# Reshaping a nanobody against NrdH-redoxin

The surface this nanobody covers on NrdH-redoxin, from an Acidimicrobiaceae bacterium, combines a hydrophobic patch, a positively charged helix and an exposed strand edge. All structures and binding effects described here are computed, not measured.

Target: MSDAVHVYWRPGCPFCPILRRGLEKRGIATIEHDIWSDEEAAEVVRSFARGNETVPTVVIGDVGFVNPTAGAIEQYLRDHAPNLFLDT

Starting binder: QVQLVESGGGLVQAGGSLRLSCAASGFISSITHAGWYRQAPGKEREFVAAIDWDDGDTYYADSVKGRFTISRDNAKNTVYLQMNSLKPEDTAVYYCAVAEGYITGDHGPEEYWGQGTQVTVSS

Predicted complex (target, then binder):
């Protein structure tokens, strides 16, 4: 399960809701992490965002996507991990 | 380097309309999202609308659904907020926000905010 799509968010995040909606529309299963209530999640984001806690951040394996669109995530999955879609 | 220039605010009577614009100047290579936020005196900043820069999908606060429309012009790096059927409770400073995204490794996150434009709706 190291191939899961991990979405890092926080309360009040400006663009987190639209990313989550876009991933749902595309059938992409996610594991969501609230970085304000989970310090380990915040540390993950900082490791990909040069020490900043920028969200939304998506992590798949060892690849981090800071402020991605859902379309960019979909394209990455089609190219590298098509098994992570909810439907086929 | 990147500056957001907001325009279109002002004073308007209830029931009226305004169109806000927010143009990103400077070099931006990969806008991913844009949105509008507002803050009334003595209140916390609240979300108004956001748009996905790729596919144009939109998301609105319940308080503005059906009255406000967010749009963007990819060629001009500009985001708009069309505000119709304005109410006195829409009075606030409106802020534009733009996100720039990156894949992997070498990047700091970029989130840009405008200075705000005042919208005042009189009854």
């Amino acid at each position: 399960m190291s191939d899961a799509v991990h979405v890092y968010w926080r309360p009040g995040c400006p663009f987190c809701p639209i990313l989550r909606r876009g991933l749902e529309k595309r059938g992409i299963a996610t594991i969501e992490h609230d970085i304000w209530s989970d310090e380990e999640a915040a540390e993950v984001v900082r490791s990909f965002a040069r020490g900043n806690e920028t969200v939304p951040t998506v992590v798949i394996g060892d690849v981090g996507f800071v402020n991605p669109t859902a379309g960019a995530i979909e394209q990455y999955l089609r190219d590298h991990a098509p098994n992570l879609f909810l439907d086929t | 380097q990147v500056q957001l220039v907001e325009s279109g605010g002002g004073l308007v009577q209830a029931g009226g309309s305004l169109r806000l614009s927010c143009a990103a100047s400077g070099f931006i290579s990969s806008i991913t999202h844009a949105g509008w936020y507002r803050q009334a005196p003595g209140k916390e900043r609240e979300f108004v609308a956001a748009i996905d820069w790729d596919d144009g999908d939109t998301y609105y606060a319940d308080s503005v659904k059906g009255r406000f429309t967010i749009s963007r012009d990819n060629a001009k790096n500009t985001v708009y907020l069309q505000m119709n059927s304005l109410k006195p409770e829409d009075t606030a400073v409106y802020y534009c926000a733009v996100a720039e995204g990156y894949i992997t490794g070498d990047h700091g996150p970029e989130e840009y905010w405008g200075q705000g434009t005042q919208v005042t709706v009189s009854s």

Numbering runs sequentially along each chain. The target's patch includes P14, F15 and I18, beside a loop carrying N67 and T69. The binder's CDR2 loop meets target R21, K25 and R26, while its CDR3 pairs with the backbone of target G64 and V66. Each round makes replacements in the baseline, the best binder so far.

## The hydrophobic patch and its surroundings

Problem 1. G35N adds a side chain in CDR1, where glycine only grazes target F15. Is this variant predicted to hold the target more tightly?

Solution. Seemingly not; its modelled grip stays similar. Binder N35 finds no lasting partner, and a few contacts disappear, including binder Y37 with target P14. The amide appears to offer nothing here, and glycine stays.

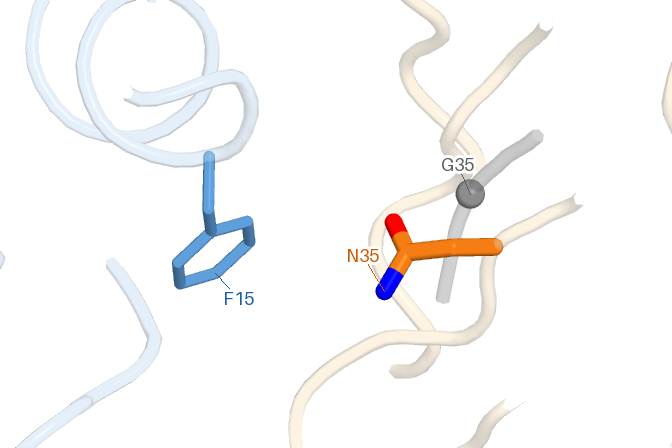
G35N near target F15, with the old residue in gray, the new one in orange and the target in blue. Each close-up shows one of several predicted models, with close polar atoms joined by dashes; a bond that most other predictions lack is treated as absent in the text.

Problem 2. A50S adds a hydroxyl to a CDR2 alanine resting against target F15. Does it strengthen predicted binding?

Solution. No, computed binding stays about the same. Serine still lies against target F15, suggesting that either small side chain fits. The baseline is unchanged.

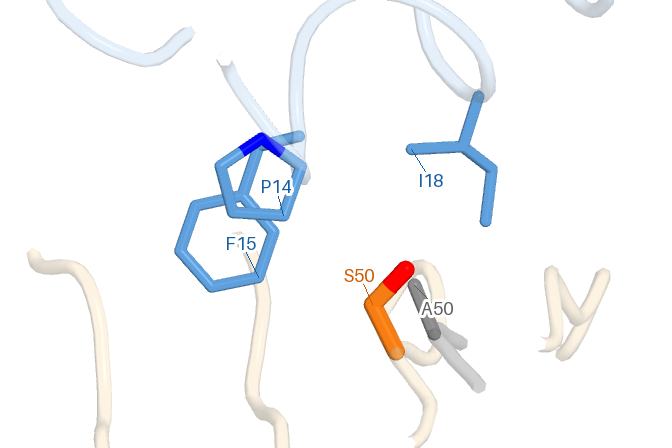
A50S with target P14, F15 and I18.

Problem 3. P109A replaces a CDR3 proline that has no stable contact with the target. Is it expected to compromise binding?

Solution. No, it matches the baseline in the prediction. Alanine also stays clear of the target, and the contacts that shift elsewhere apparently amount to little. Proline is retained.

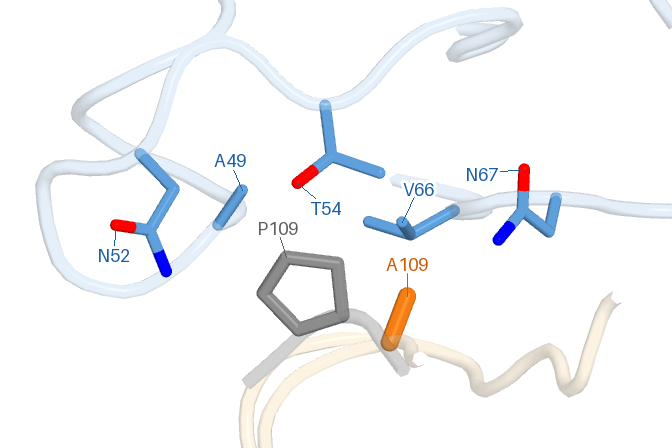
P109A with target A49, N52, T54, V66 and N67.

Problem 4. E111W puts a large aromatic ring in CDR3, where glutamate brushes target P14 and F15. Is it likely to hurt the interaction?

Solution. No, the predicted interaction stays about the same. Tryptophan lies against target R10, C13, P14, F15 and V55, and hydrogen-bonds to target N67 and the V55 backbone. Meanwhile, binder D57 loses its salt bridge to target R21. That loss might offset the gains, but the contacts do not settle the matter. The replacement is dropped.

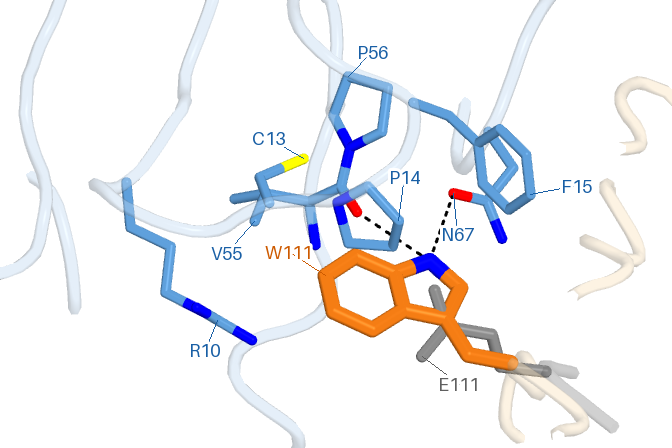
E111W among target R10, C13, P14, F15, V55 and N67.

## The strand edge and the polar rim

Problem 5. D54E lengthens an acidic CDR2 side chain that leans on target T69. Would the modelled binding differ from the baseline's?

Solution. No, it is essentially no different in the prediction. Glutamate keeps the contact and adds a hydrogen bond to target T69, which may merely replace one with water. Aspartate stays.

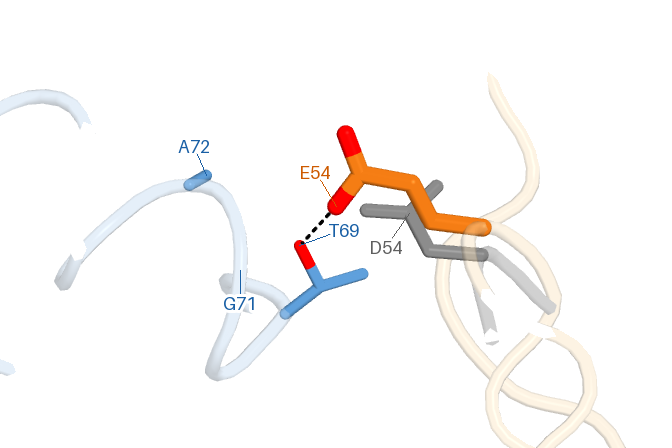
D54E beside target T69, G71 and A72.

Problem 6. G101A adds a methyl group in CDR3, where glycine skims target V66 and N67. Is the variant predicted to grip more tightly?

Solution. Seemingly not; its computed grip is similar. Alanine touches the same residues just as lightly, so it probably buries little extra surface. The baseline keeps glycine.

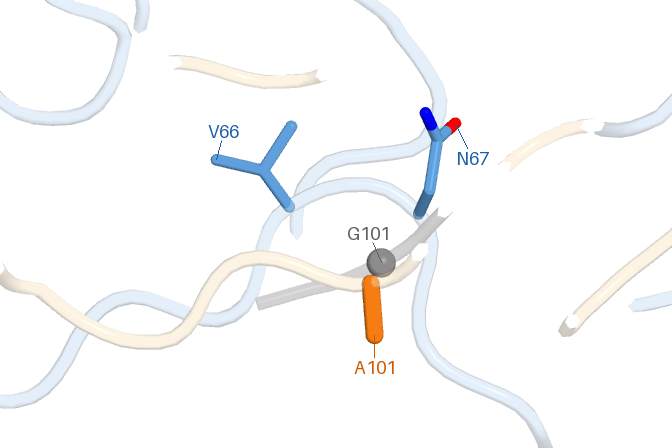
G101A near target V66 and N67.

Problem 7. T104M changes a CDR3 threonine whose backbone hydrogen-bonds to that of target G64. Does it strengthen predicted binding?

Solution. No, modelled binding stays about the same. Methionine preserves the backbone bond and reaches target F48, but restraining such a flexible chain may cost what the contact gains. It is not carried forward.

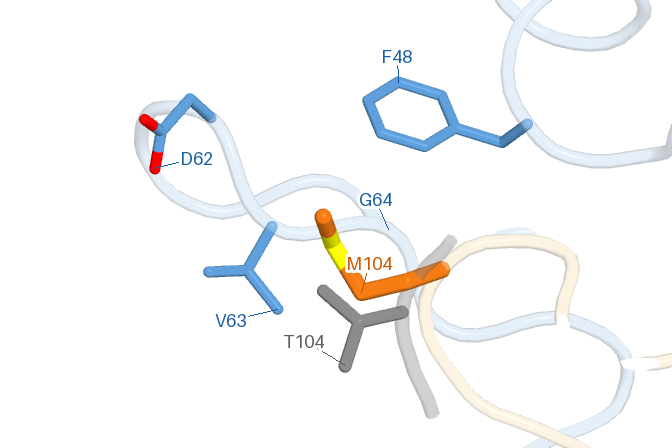
T104M with target F48, D62, V63 and G64.

Problem 8. T104S removes a methyl group from that same threonine, the backbone partner of target G64. Is it expected to compromise binding?

Solution. No, it is a predicted improvement, and T104S enters the baseline. Serine keeps the backbone pairing, nestles against target F48 and G64, and hydrogen-bonds through its side chain to the G64 backbone. Threonine makes that extra bond in several earlier rounds without benefit, so the close fit against both target residues is the likelier explanation.

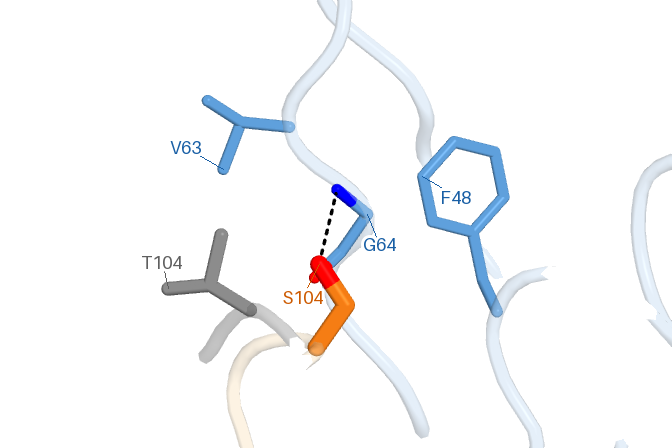
T104S with target F48, V63 and G64.

Problem 9. D55E extends a CDR2 aspartate that forms a salt bridge with target R26. Is it likely to hurt the interaction?

Solution. No, the computed interaction is much the same. Glutamate pairs with both K25 and R26 of the target, while binder D57 loses its bridge to K25, among other shifts. The charge pairing seems mostly redistributed, and aspartate remains.

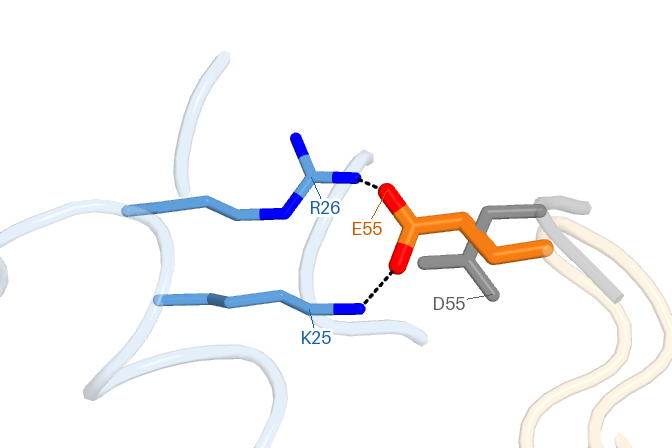
D55E facing target K25 and R26.

## The centre of the site and the basic helix

Problem 10. H33Y/H107Y replaces two histidines. Binder H33, in CDR1, rests on target F15 and T69, while binder H107, in CDR3, has no persistent target contact. Would the pair change predicted binding?

Solution. Yes, the variant is predicted to bind more strongly, and both replacements join the baseline. Binder Y33 spans target F15, I18, N67, P68 and T69 and hydrogen-bonds to the P68 backbone. Binder Y107 only brushes target R50. A larger ring with a polar tip plausibly suits the junction of patch and loop, but this round cannot divide the credit between the tyrosines.

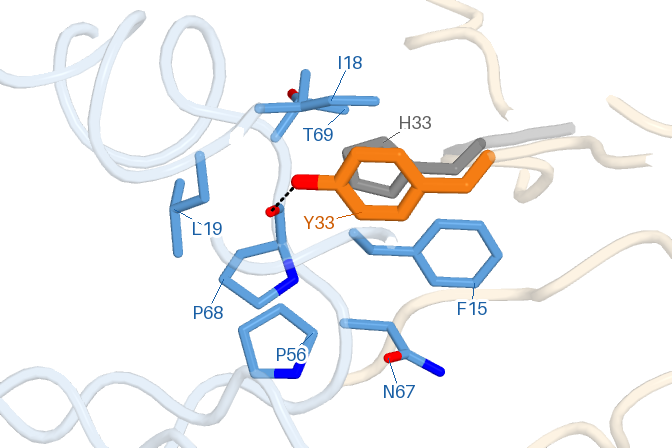
H33Y among target F15, I18, N67, P68 and T69.

Problem 11. Y33V puts a short, branched side chain in place of the CDR1 tyrosine that stretches from target F15 and I18 to the N67–T69 loop. Is the variant predicted to hold on more tightly?

Solution. Seemingly not; its modelled grip loosens greatly. Valine touches only target F15. It is apparently too short to span the site and has no hydroxyl to offer the target P68 backbone. Tyrosine stays.

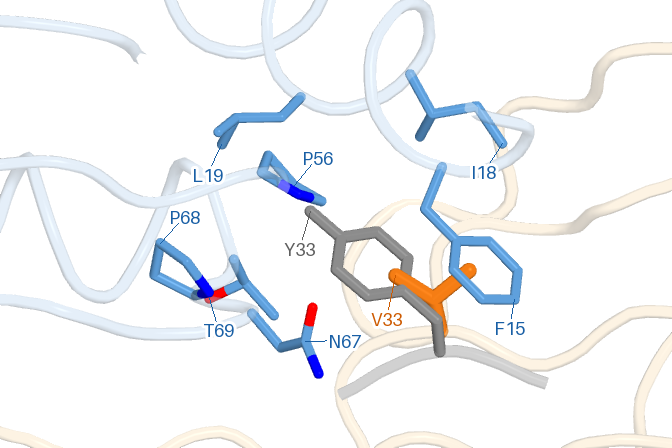
Y33V among target F15, I18, N67, P68 and T69.

Problem 12. D52E lengthens a CDR2 aspartate seated against target I18 and T69. Does it strengthen predicted binding?

Solution. No, computed binding gets much weaker, and the baseline stands. Glutamate retains target T69 and gains a salt bridge to target R26 and a hydrogen bond to the target G71 backbone. However, it leaves target I18, and neighbouring contacts rearrange, with binder A50 losing target F15. The longer chain probably disturbs a close fit that new polar bonds cannot make up for.

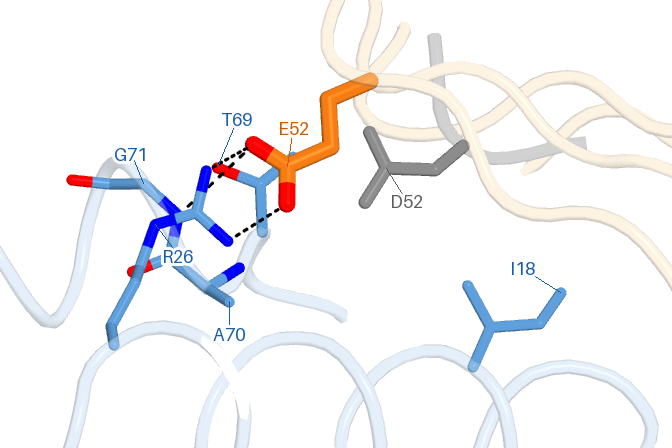
D52E with target I18, R26, T69 and G71.

Problem 13. A99V enlarges a CDR3 alanine lying against target F15. Is it expected to compromise binding?

Solution. No, it is a large predicted improvement, and A99V joins the baseline. Valine has the same partner, target F15, so the contacts alone do not explain the size of the gain. Its added methyl groups may fill space beside the aromatic ring more completely.

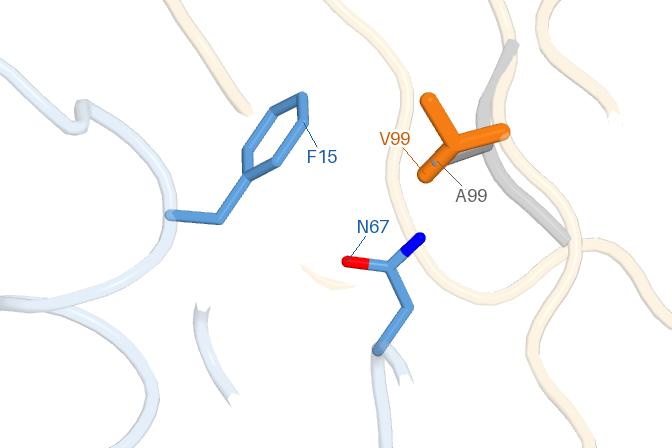
A99V beside target F15 and N67.

Problem 14. D54H/D57N removes two negative charges from CDR2. Binder D54 touches target T69, and binder D57 forms a salt bridge with target R21. Is the pair likely to hurt the interaction?

Solution. Yes, it is predicted to hurt badly, and both aspartates stay. The variant cannot be placed reliably on the target, so its contacts are unknown. Weaker attraction to the basic helix is a plausible cause, though neither replacement can be blamed individually.

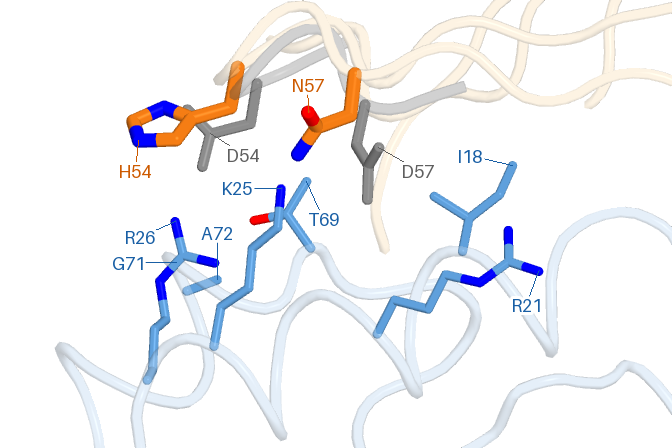
D54H/D57N with target I18, R21, K25, R26 and T69.

Problem 15. D52E is now made in a baseline containing V99, where the aspartate still meets target I18 and T69. Would the modelled binding differ from this baseline's?

Solution. Yes, it is predicted to be far weaker, so aspartate is kept. Glutamate again gives up target I18 while reaching target R26 and G71. This time binder Y33 also leaves target P68, moving its hydrogen bond to the target A70 backbone. The extra length seems to unsettle the interface in either setting.

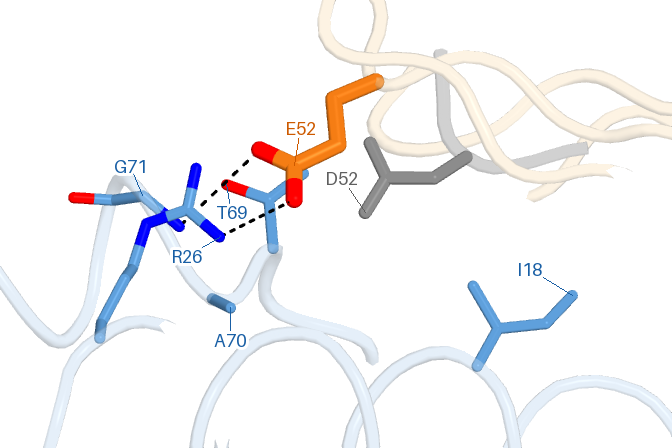
D52E in the V99 baseline, with target I18, R26, T69, A70 and G71.

## The CDR3 and CDR2 flanks

Problem 16. S104Y places a ring in CDR3, where serine touches target F48 and G64 and bonds to the G64 backbone through both main chain and side chain. Is the variant predicted to grip more tightly?

Solution. Seemingly not; its computed grip stays similar, and serine remains. Tyrosine loses the side-chain bond but keeps the backbone pairing and the fit against target F48 and G64. This supports the idea that touching both matters more than the extra bond.

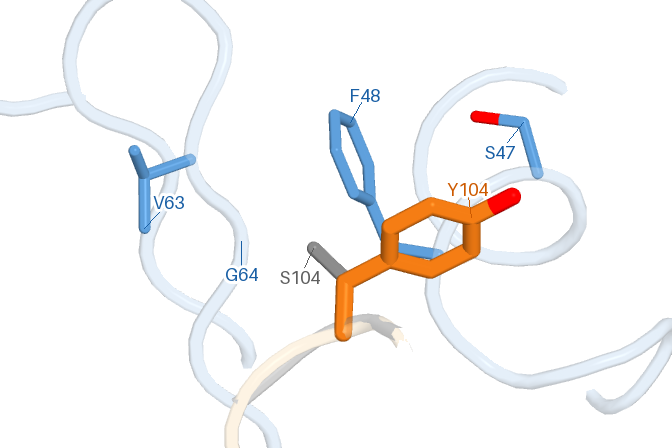
S104Y with target S47, F48, V63 and G64.

Problem 17. D106S removes the charge from a CDR3 residue whose backbone hydrogen-bonds to target R50. Does it strengthen predicted binding?

Solution. No, modelled binding stays about the same. Serine makes the same backbone bond, which presumably needs no particular side chain. The baseline is unchanged.

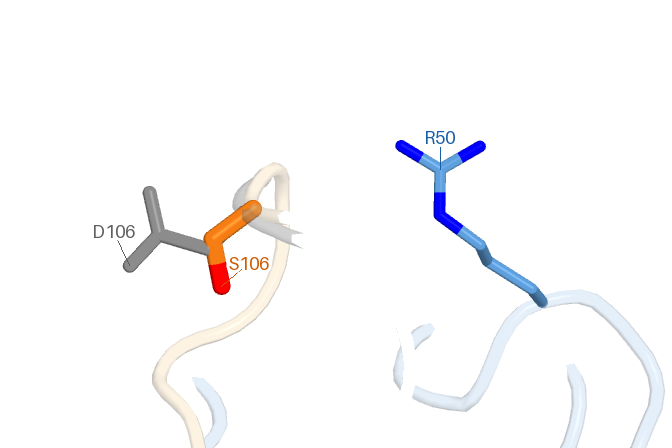
D106S beside target R50.

Problem 18. I51Y/D52V alters adjacent CDR2 residues. Binder I51 grazes target I18, and binder D52 sits against target I18 and T69. Is the pair expected to compromise binding?

Solution. Yes, predicted binding suffers severely, and neither replacement is kept. Binder Y51 finds no stable partner, and binder V52 retains only target T69. Other contacts shift, with binder Y33 losing target T69 and binder A50 losing target F15. The departure from target I18 echoes D52E, but either replacement could be responsible.

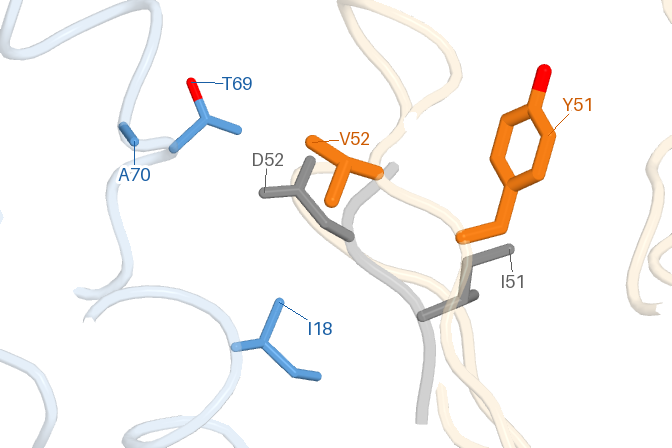
I51Y/D52V with target I18, T69 and A70.

## The whole interface

The best design carries H33Y/A99V/T104S/H107Y. It is predicted to bind far better than the starting nanobody, with a confidently modelled interface.

Final binder: QVQLVESGGGLVQAGGSLRLSCAASGFISSITYAGWYRQAPGKEREFVAAIDWDDGDTYYADSVKGRFTISRDNAKNTVYLQMNSLKPEDTAVYYCAVVEGYISGDYGPEEYWGQGTQVTVSS

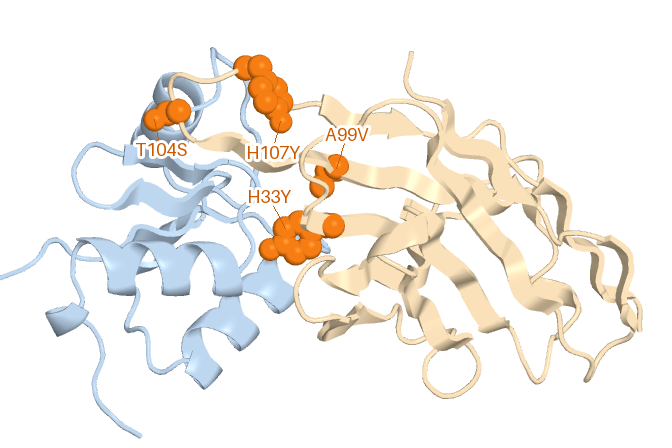
The final complex, with the target in pale blue, the binder in pale orange and the side chains of H33Y/A99V/T104S/H107Y as orange spheres.

The predictions favor close packing around target F15 and I18. That means a compact hydrophobic valine at binder position 99, a tyrosine at 33 that reaches the target P68 backbone, and a short aspartate at 52. Binder position 50 accepts alanine or serine, while the separate value of binder Y107 is untested.

Along the strand edge, the favored design pairs the backbones of binder Y102 and S104 with target V66 and G64, and rests binder I103 on target F65. Serine and tyrosine serve comparably at binder position 104, each touching target F48 and G64. Opposite the basic helix, the predictions favor an acidic CDR2, with binder D55 and D57 meeting target R26 and R21.

They argue against shrinking binder Y33 to valine, lengthening binder D52, and making either D54H/D57N or I51Y/D52V. Extra contacts alone, such as those of E111W, do not ensure stronger predicted binding.